User: The target is thioredoxin from the Bacteroidota/Chlorobiota group.

Target sequence: MSTDIKTKSFSEVIKGETPVLVDFYADWCAPCRMMPPILKELKQRMGDDLNIIKIDTEKNPDVAIRYQVRGIPNLILFKNGQVLWQQAGVVPAAQLESVIRQKLSEHE

Starting nanobody, numbered sequentially along the chain: QLQLVESGGGLVQAGGSMRLSCAASGSVAFHIMGWHRQAPGKQRELVAAIYLKKIYYDDSVKGRFTISRDNTKNTVYLQMNSLKVEDTAVYYCARIAPFAGIRDYWGQGTQVTVSS

A model of the two together, with the target as the first chain:
Amino acid sequence: MSTDIKTKSFSEVIKGETPVLVDFYADWCAPCRMMPPILKELKQRMGDDLNIIKIDTEKNPDVAIRYQVRGIPNLILFKNGQVLWQQAGVVPAAQLESVIRQKLSEHE
Amino acid sequence: QLQLVESGGGLVQAGGSMRLSCAASGSVAFHIMGWHRQAPGKQRELVAAIYLKKIYYDDSVKGRFTISRDNTKNTVYLQMNSLKVEDTAVYYCARIAPFAGIRDYWGQGTQVTVSS
Repeated sequence: MSTDIKTKSFSEVIKGETPVLVDFYADWCAPCRMMPPILKELKQRMGDDLNIIKIDTEKNPDVAIRYQVRGIPNLILFKNGQVLWQQAGVVPAAQLESVIRQKLSEHE
Repeated sequence: QLQLVESGGGLVQAGGSMRLSCAASGSVAFHIMGWHRQAPGKQRELVAAIYLKKIYYDDSVKGRFTISRDNTKNTVYLQMNSLKVEDTAVYYCARIAPFAGIRDYWGQGTQVTVSS
């Protein structure tokens, strides 16, 4: 997972055909601490169907501003450079899998 | 409206053990529950948190502290082993909001003092 990424580099990462779930976080954010184990389970459930990256909002303020990240943890699903879904707050892995698969089926 | 009441603190020798309890006036089962601590002159820091079956520990306590909960008693626990003088602090139970920027619910705290 990447924690430091320039805006241009981020734009390239989200353009792939494999969907990308991005977890926007900060070290001072207590609920953000629950996301790593949730994302590990999510990756186990979805395998190669989903790429997952984490973005430190303190180190990447331009990216956070561009995508209107206003609460953390903030979760954004991308495919082909497009935002398919965005939600603030901790979400369990099974619920994440369900909403991601729904959004992917809606945008085929 | 939610009330959180900590108990179990006190004085303990370094190397000793202590168990803290946090009684909640409402359900803890589907919420992020955590323990923070604040030493004199320092900022409050998250020590451990539990959400469903997922657990977080700060690196300073990993392997020594264990968070758990009893959903039928609406109670969260912190088992503290191999205590160090550096663990001396007021320990607070919290129900942590799902994202930063919303108010958490806090107990009044319980003092833990580890003597050398």

Expert: All structures and binding effects here are predictions from modelled interfaces, not measurements.

User: Does A49F with I96Y weaken the interaction between the binder and the target?

Expert: Yes, the predicted interaction is far weaker. In the starting binder, Ala49 in CDR2 grazes target Met34, and Ile96 in CDR3 rests on target Pro31. The mutant cannot be placed reliably on the target, so its contacts are unknown. One or both aromatic rings may be too bulky. The start remains the running best.

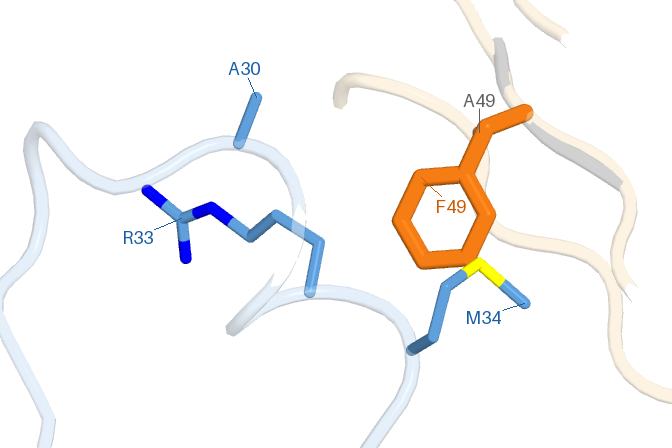
A49F is overlaid on the earlier pose, with the old side chain gray, the new one orange, and target Ala30, Arg33 and Met34 blue. The close-ups each come from a single predicted structure, whose polar contacts are dashed; the text counts only contacts that most of the models share.

User: Rate K54I as positive, negative, or null for affinity.

Expert: Strongly positive, by prediction. Binder Lys54 in CDR2 lies against Pro37, Ile38 and Glu41 on a target helix, forming a salt bridge with the glutamate. Ile54 gives up Glu41, keeps the other two and adds target Met34. Elsewhere, binder Ile96 gains target Ala30, while binder Tyr51 loses target Ile38. Covering this hydrophobic patch seems to be worth more than the charge pair. This mutant becomes the running best.

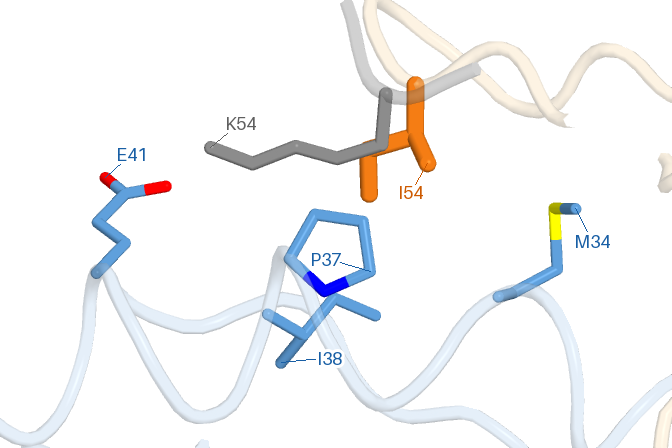
K54I is shown with target Met34, Pro37, Ile38 and Glu41.

User: Would you keep the F99V mutant or drop it?

Expert: Keep it; predicted binding improves. Binder Phe99 in CDR3 contacts target Gly71, Ala88 and Gly89. Valine retains the first two, and neighbouring binder Ala100 now reaches target Cys29 and Pro31. The smaller side chain may let the loop settle closer. F99V joins K54I in the running best.

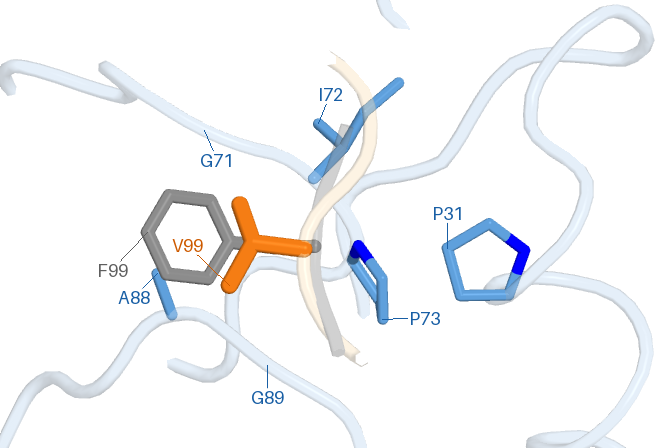
F99V is shown with target residues including Pro31, Gly71, Ala88 and Gly89.

User: Does Y51T weaken the interaction?

Expert: Yes, the modelled interaction weakens sharply. Binder Tyr51 in CDR2 spans target Met34 and Val90, whereas threonine only brushes Met34. Binder Ile32 and Leu52 also lose target Pro31 and Pro92, respectively. Threonine is probably too short to fill the ring's space, and the running best keeps Tyr51.

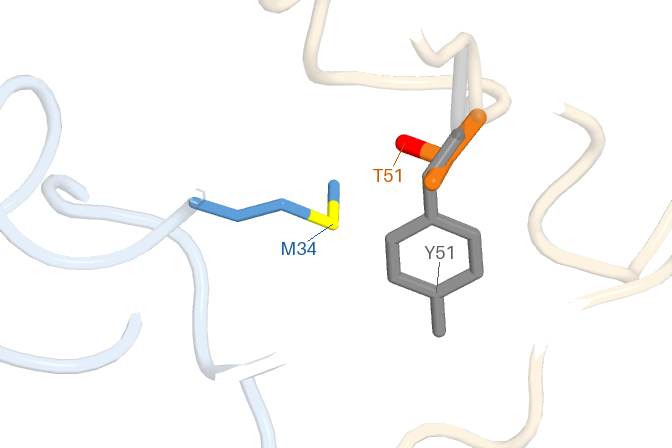
Y51T is shown beside target Met34, with the old binder overlaid on the new pose.

User: How does I54F with A97W rate for affinity?

Expert: Strongly negative in the predictions, so neither is carried forward. Binder Phe54 holds target Pro37 and Ile38 but loses isoleucine's contact with Met34. In CDR3, Trp97 only skims target Pro31, as alanine does, and binder Ile32 loses that proline. The added bulk may shift the binder, but either substitution could be responsible.

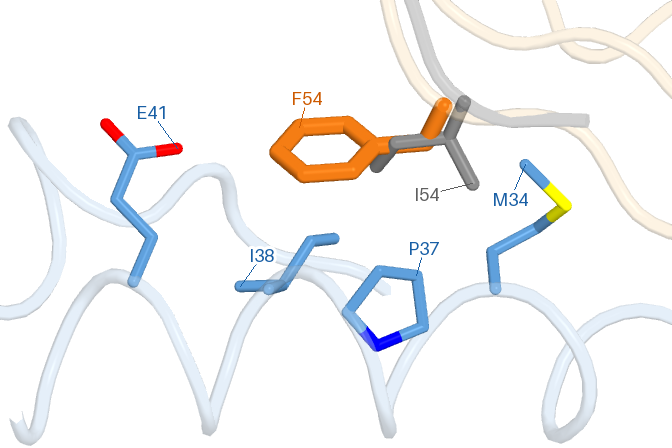
I54F is shown with target Met34, Pro37, Ile38 and Glu41.

User: Would you keep A97E or drop it?

Expert: Either way; predicted binding hardly shifts. Alanine and glutamate both make only glancing contact with target Pro31, so the new charge probably has little to interact with. The running best keeps Ala97.

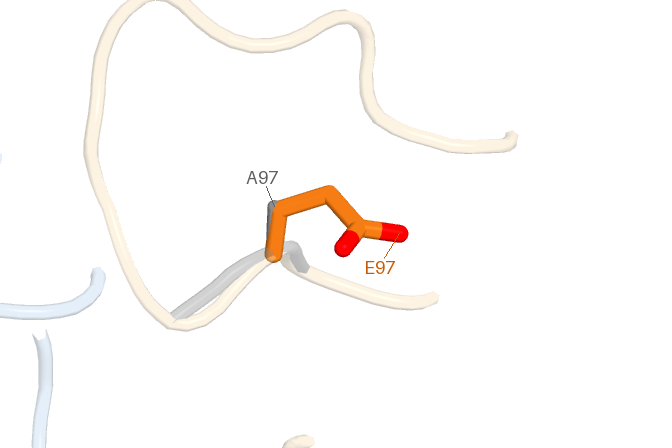
A97E is shown with no target residue close enough to draw.

User: Does Y56D weaken the interaction?

Expert: No, the computed interaction is essentially unaffected. Binder Tyr56 in CDR2 leans on target Arg33, and aspartate keeps that contact while adding a salt bridge. The cost of stripping water from the charges may offset their attraction. The running best is unchanged.

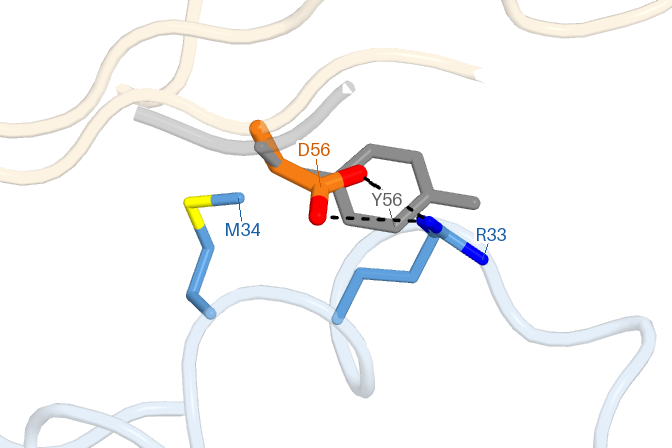
Y56D is shown with target Arg33 and Met34.

User: Is P98Y positive, negative, or null for affinity?

Expert: Null is the prediction. Binder Pro98 in CDR3 makes a backbone-to-backbone hydrogen bond with target Val90. Tyrosine preserves it and adds packing against that valine, to no evident benefit. The main chain may be what matters here, and Pro98 stays.

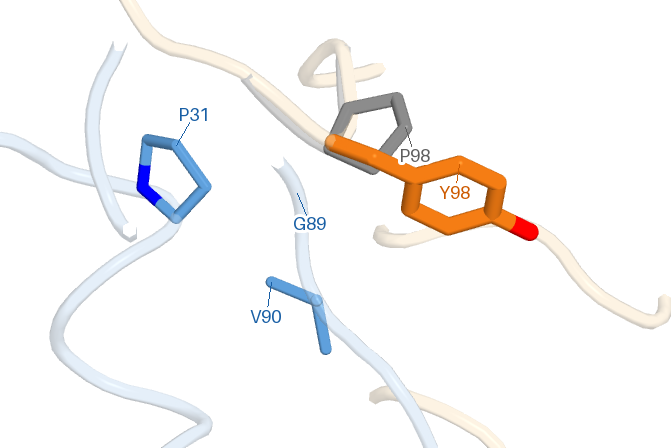
P98Y is shown with target Pro31, Gly89 and Val90.

User: Would you keep or drop the mutant with I54Y and Y56F?

Expert: Keep it; binding is expected to improve. Compared with isoleucine, binder Tyr54 trades target Met34 for Pro92 while retaining Pro37 and Ile38. It also hydrogen-bonds to target Glu41 and the backbone of Ala93. Binder Phe56 rests on target Arg33 as tyrosine does, and binder Lys53 comes near the like charge of target Arg45. Packing combined with hydrogen bonding at 54 is a plausible explanation, though neither substitution is tested alone. Both enter the running best.

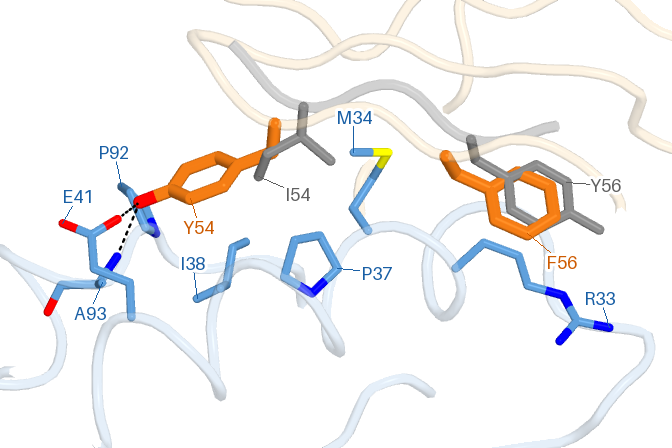
I54Y and Y56F are shown with target residues including Arg33, Pro37, Ile38, Glu41, Pro92 and Ala93.

User: Does F56V loosen the interaction?

Expert: No, predicted binding is about the same. Valine keeps phenylalanine's contact with target Arg33 and adds Met34 and Pro37. Meanwhile, binder Ile32, Leu46 and Tyr51 lose target Pro31, Ala30 and Ile38, respectively, so gains and losses may cancel. The running best keeps Phe56.

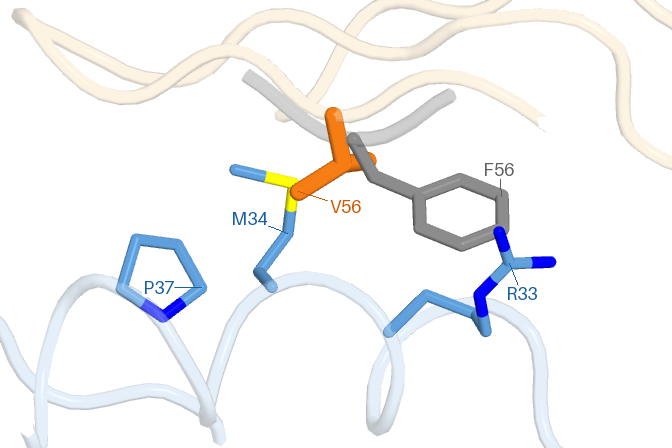
F56V is shown with target Arg33, Met34 and Pro37.

User: Rate P98R for affinity.

Expert: Most likely null, as modelled. Arginine preserves proline's backbone bond with target Val90, lies against that residue and adds another hydrogen bond to its backbone. Binder Tyr51 loses target Ile38. Extra contacts at 98 again bring no net gain, so Pro98 stays.

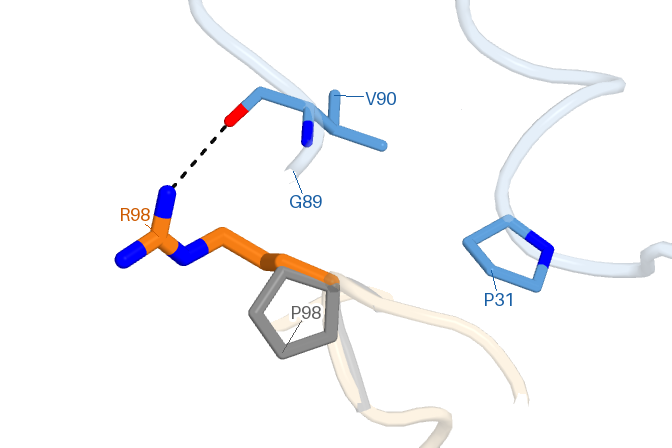
P98R is shown with target Pro31, Gly89 and Val90.

User: Would you keep Y51I with Y54V, or drop it?

Expert: Drop it; predicted binding suffers badly. Binder Tyr51 touches target Met34, Ile38, Val90 and Pro92, of which isoleucine retains only Met34. Binder Val54 covers target Met34, Pro37 and Ile38 but lacks tyrosine's hydrogen bonds and its reach to Pro92. Among other shifts, binder Lys53 loses a salt bridge with target Glu41. Hydrophobic character alone apparently cannot replace both tyrosines, though their shares of the loss cannot be separated.

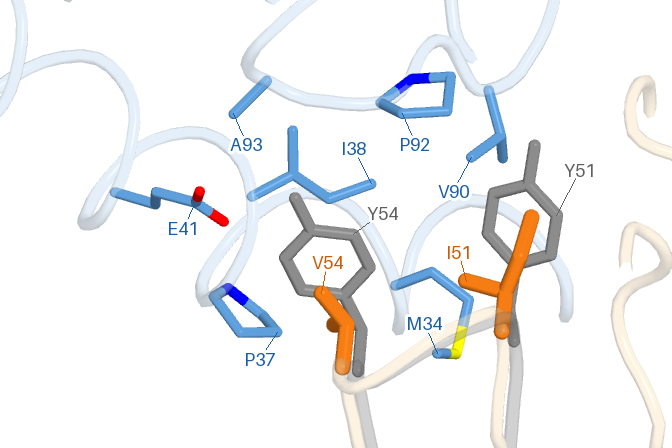
Y51I and Y54V are shown with target Met34, Pro37, Ile38, Glu41, Val90, Pro92 and Ala93.

User: Does L52F weaken the interaction?

Expert: No, it is essentially unaffected in the model. Both leucine and phenylalanine at this CDR2 position sit against target Pro92, and seem to serve equally well. Binder Lys53 is no longer close to target Arg45, without apparent benefit. The running best keeps Leu52.

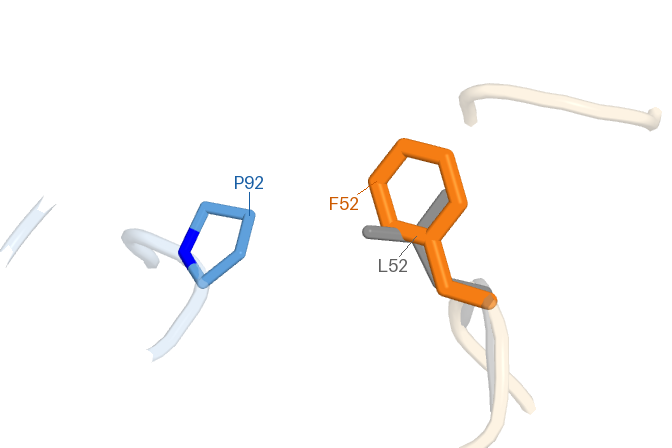
L52F is shown with target Pro92.

User: Rate P98T as positive, negative, or null.

Expert: Null for predicted affinity. Threonine adds packing against target Gly89 and Val90 and makes the same backbone bond to Val90 as proline. That shared bond may explain why such different side chains behave alike. Pro98 stays.

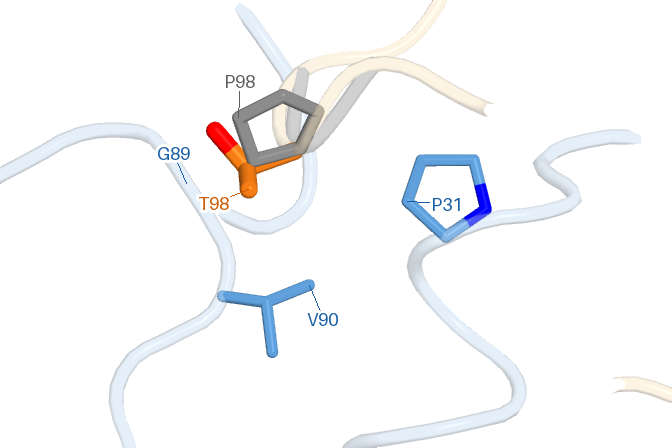
P98T is shown with target Pro31, Gly89 and Val90.

User: Would you keep V99M or drop it?

Expert: Either way; computed binding holds steady. Methionine retains valine's contacts with target Gly71 and Ala88 and extends to Ile72, but binder Ala100 loses target Pro31. It looks like an even trade, and the running best keeps Val99.

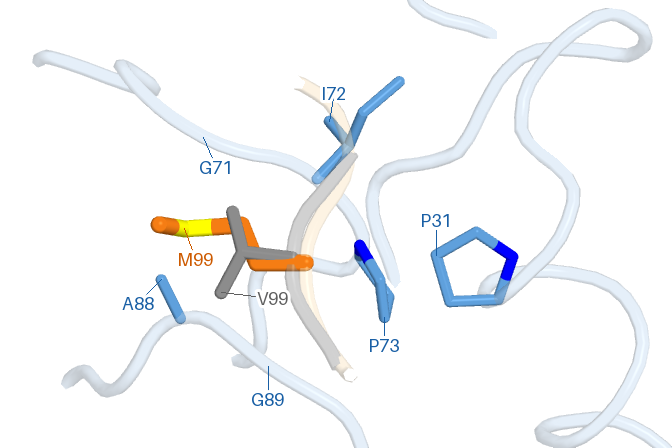
V99M is shown with target residues including Pro31, Gly71, Ile72 and Ala88.

User: Does V99A with A100I weaken the interaction?

Expert: No, little change is predicted. Binder Ala99 gives up valine's packing against target Gly71 and Ala88 and only skims the surface. Binder Ile100 keeps alanine's contacts with target Trp28, Cys29 and Pro31 and its backbone bond to Ile72, and now packs against Ile72 too. Binder Ile32 loses target Pro31. Growth at one position may compensate for shrinkage at the other. Neither is carried forward.

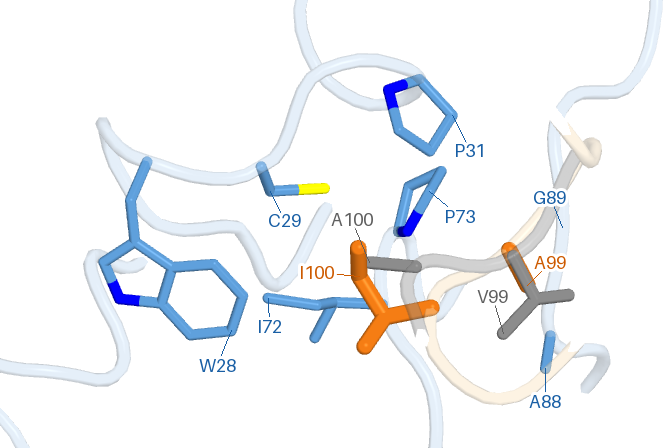
V99A and A100I are shown with target residues including Trp28, Cys29, Pro31, Ile72 and Ala88.

User: How does Y51R rate for affinity?

Expert: Negative, according to the prediction. Arginine makes a hydrogen bond to the backbone of target Val90 but forfeits tyrosine's packing against Met34, Ile38, Val90 and Pro92. A charged group seems a poor replacement for a ring on this nonpolar surface. Tyr51 stays.

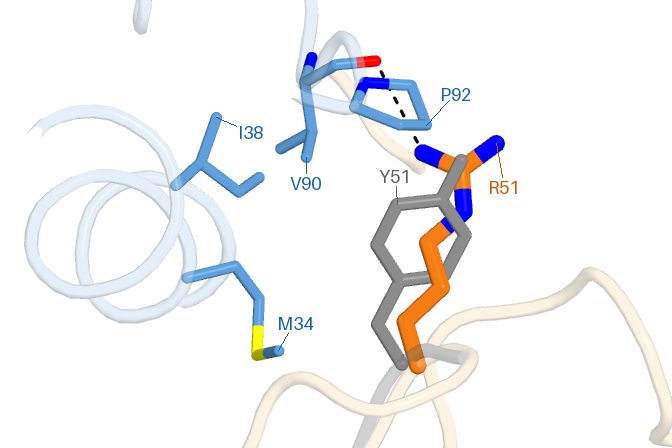
Y51R is shown with target Met34, Ile38, Val90 and Pro92.

User: Would you keep or drop I32M with Y51V?

Expert: Drop it; modelled binding suffers. In CDR1, Met32 keeps isoleucine's contacts with target Pro31 and Met34 but loses Val90. Binder Val51 reaches only target Met34, and binder Ile96 loses target Ala30. The result fits the other replacements of Tyr51, though the effect of I32M alone is unknown.

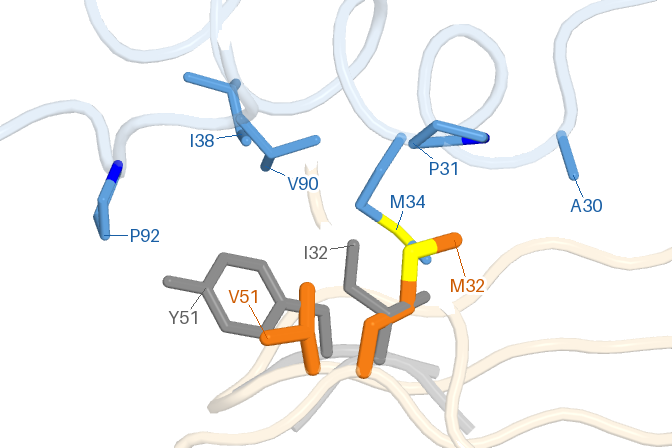
I32M and Y51V are shown with target Ala30, Pro31, Met34, Ile38, Val90 and Pro92.

User: Does I96L weaken the interaction?

Expert: No, the predicted interaction is much the same. Binder Ile96 rests on target Ala30 and Pro31, while leucine merely grazes Ala30, and binder Ile32 also loses Pro31. These lost contacts do not explain the neutral outcome. The running best keeps Ile96.

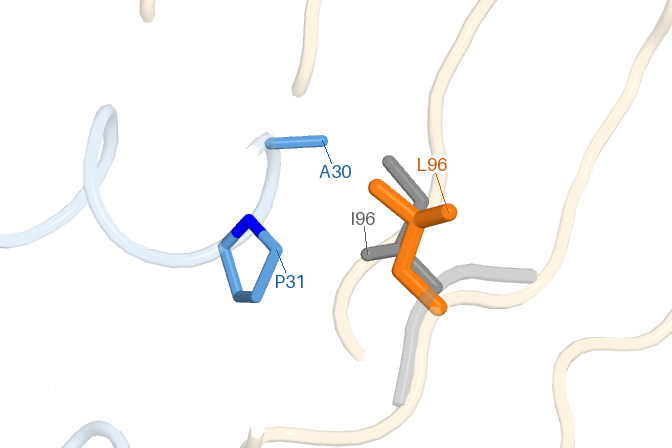
I96L is shown with target Ala30 and Pro31.

User: Which design is best overall?

Expert: The one carrying K54Y, Y56F and F99V. It is predicted to bind far better than the start, with a confidently modelled interface.

Its sequence: QLQLVESGGGLVQAGGSMRLSCAASGSVAFHIMGWHRQAPGKQRELVAAIYLKYIFYDDSVKGRFTISRDNTKNTVYLQMNSLKVEDTAVYYCARIAPVAGIRDYWGQGTQVTVSS

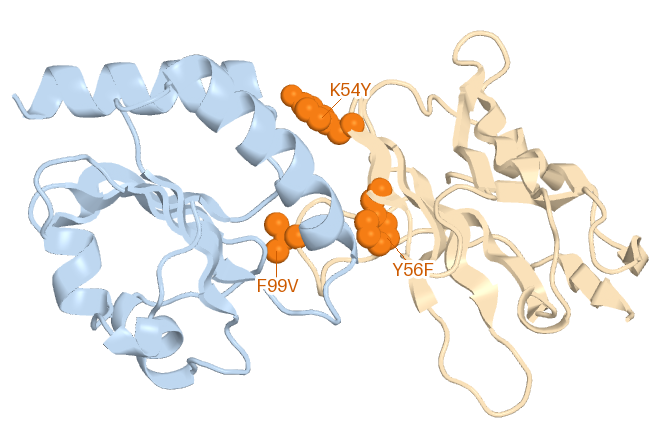
The final complex shows the target in pale blue and the binder in pale orange, with side chains that differ from the start as orange spheres.

User: What does this target want from a binder?

Expert: The predictions favor covering the target's hydrophobic surface at Met34, Pro37, Ile38, Val90 and Pro92 with CDR2. Binder Tyr51 appears central, since every mutant lacking it fares worse. At binder position 54, isoleucine is much preferred to lysine, and tyrosine, which both packs and hydrogen-bonds, does better still when paired with Phe56.

In CDR3, the favored design uses the backbone at 98 and 100 to hydrogen-bond with target Val90 and Ile72, with valine or methionine preferred to phenylalanine at 99. Binder positions 52, 56, 97 and 98 tolerate the single substitutions tried, and 96 accepts isoleucine or leucine.

The predictions argue against short or charged side chains at 51, and against the bulky pairs A49F with I96Y and I54F with A97W. They also give no reason to expect tighter binding merely from an added salt bridge at 56 or an extra hydrogen bond at 98.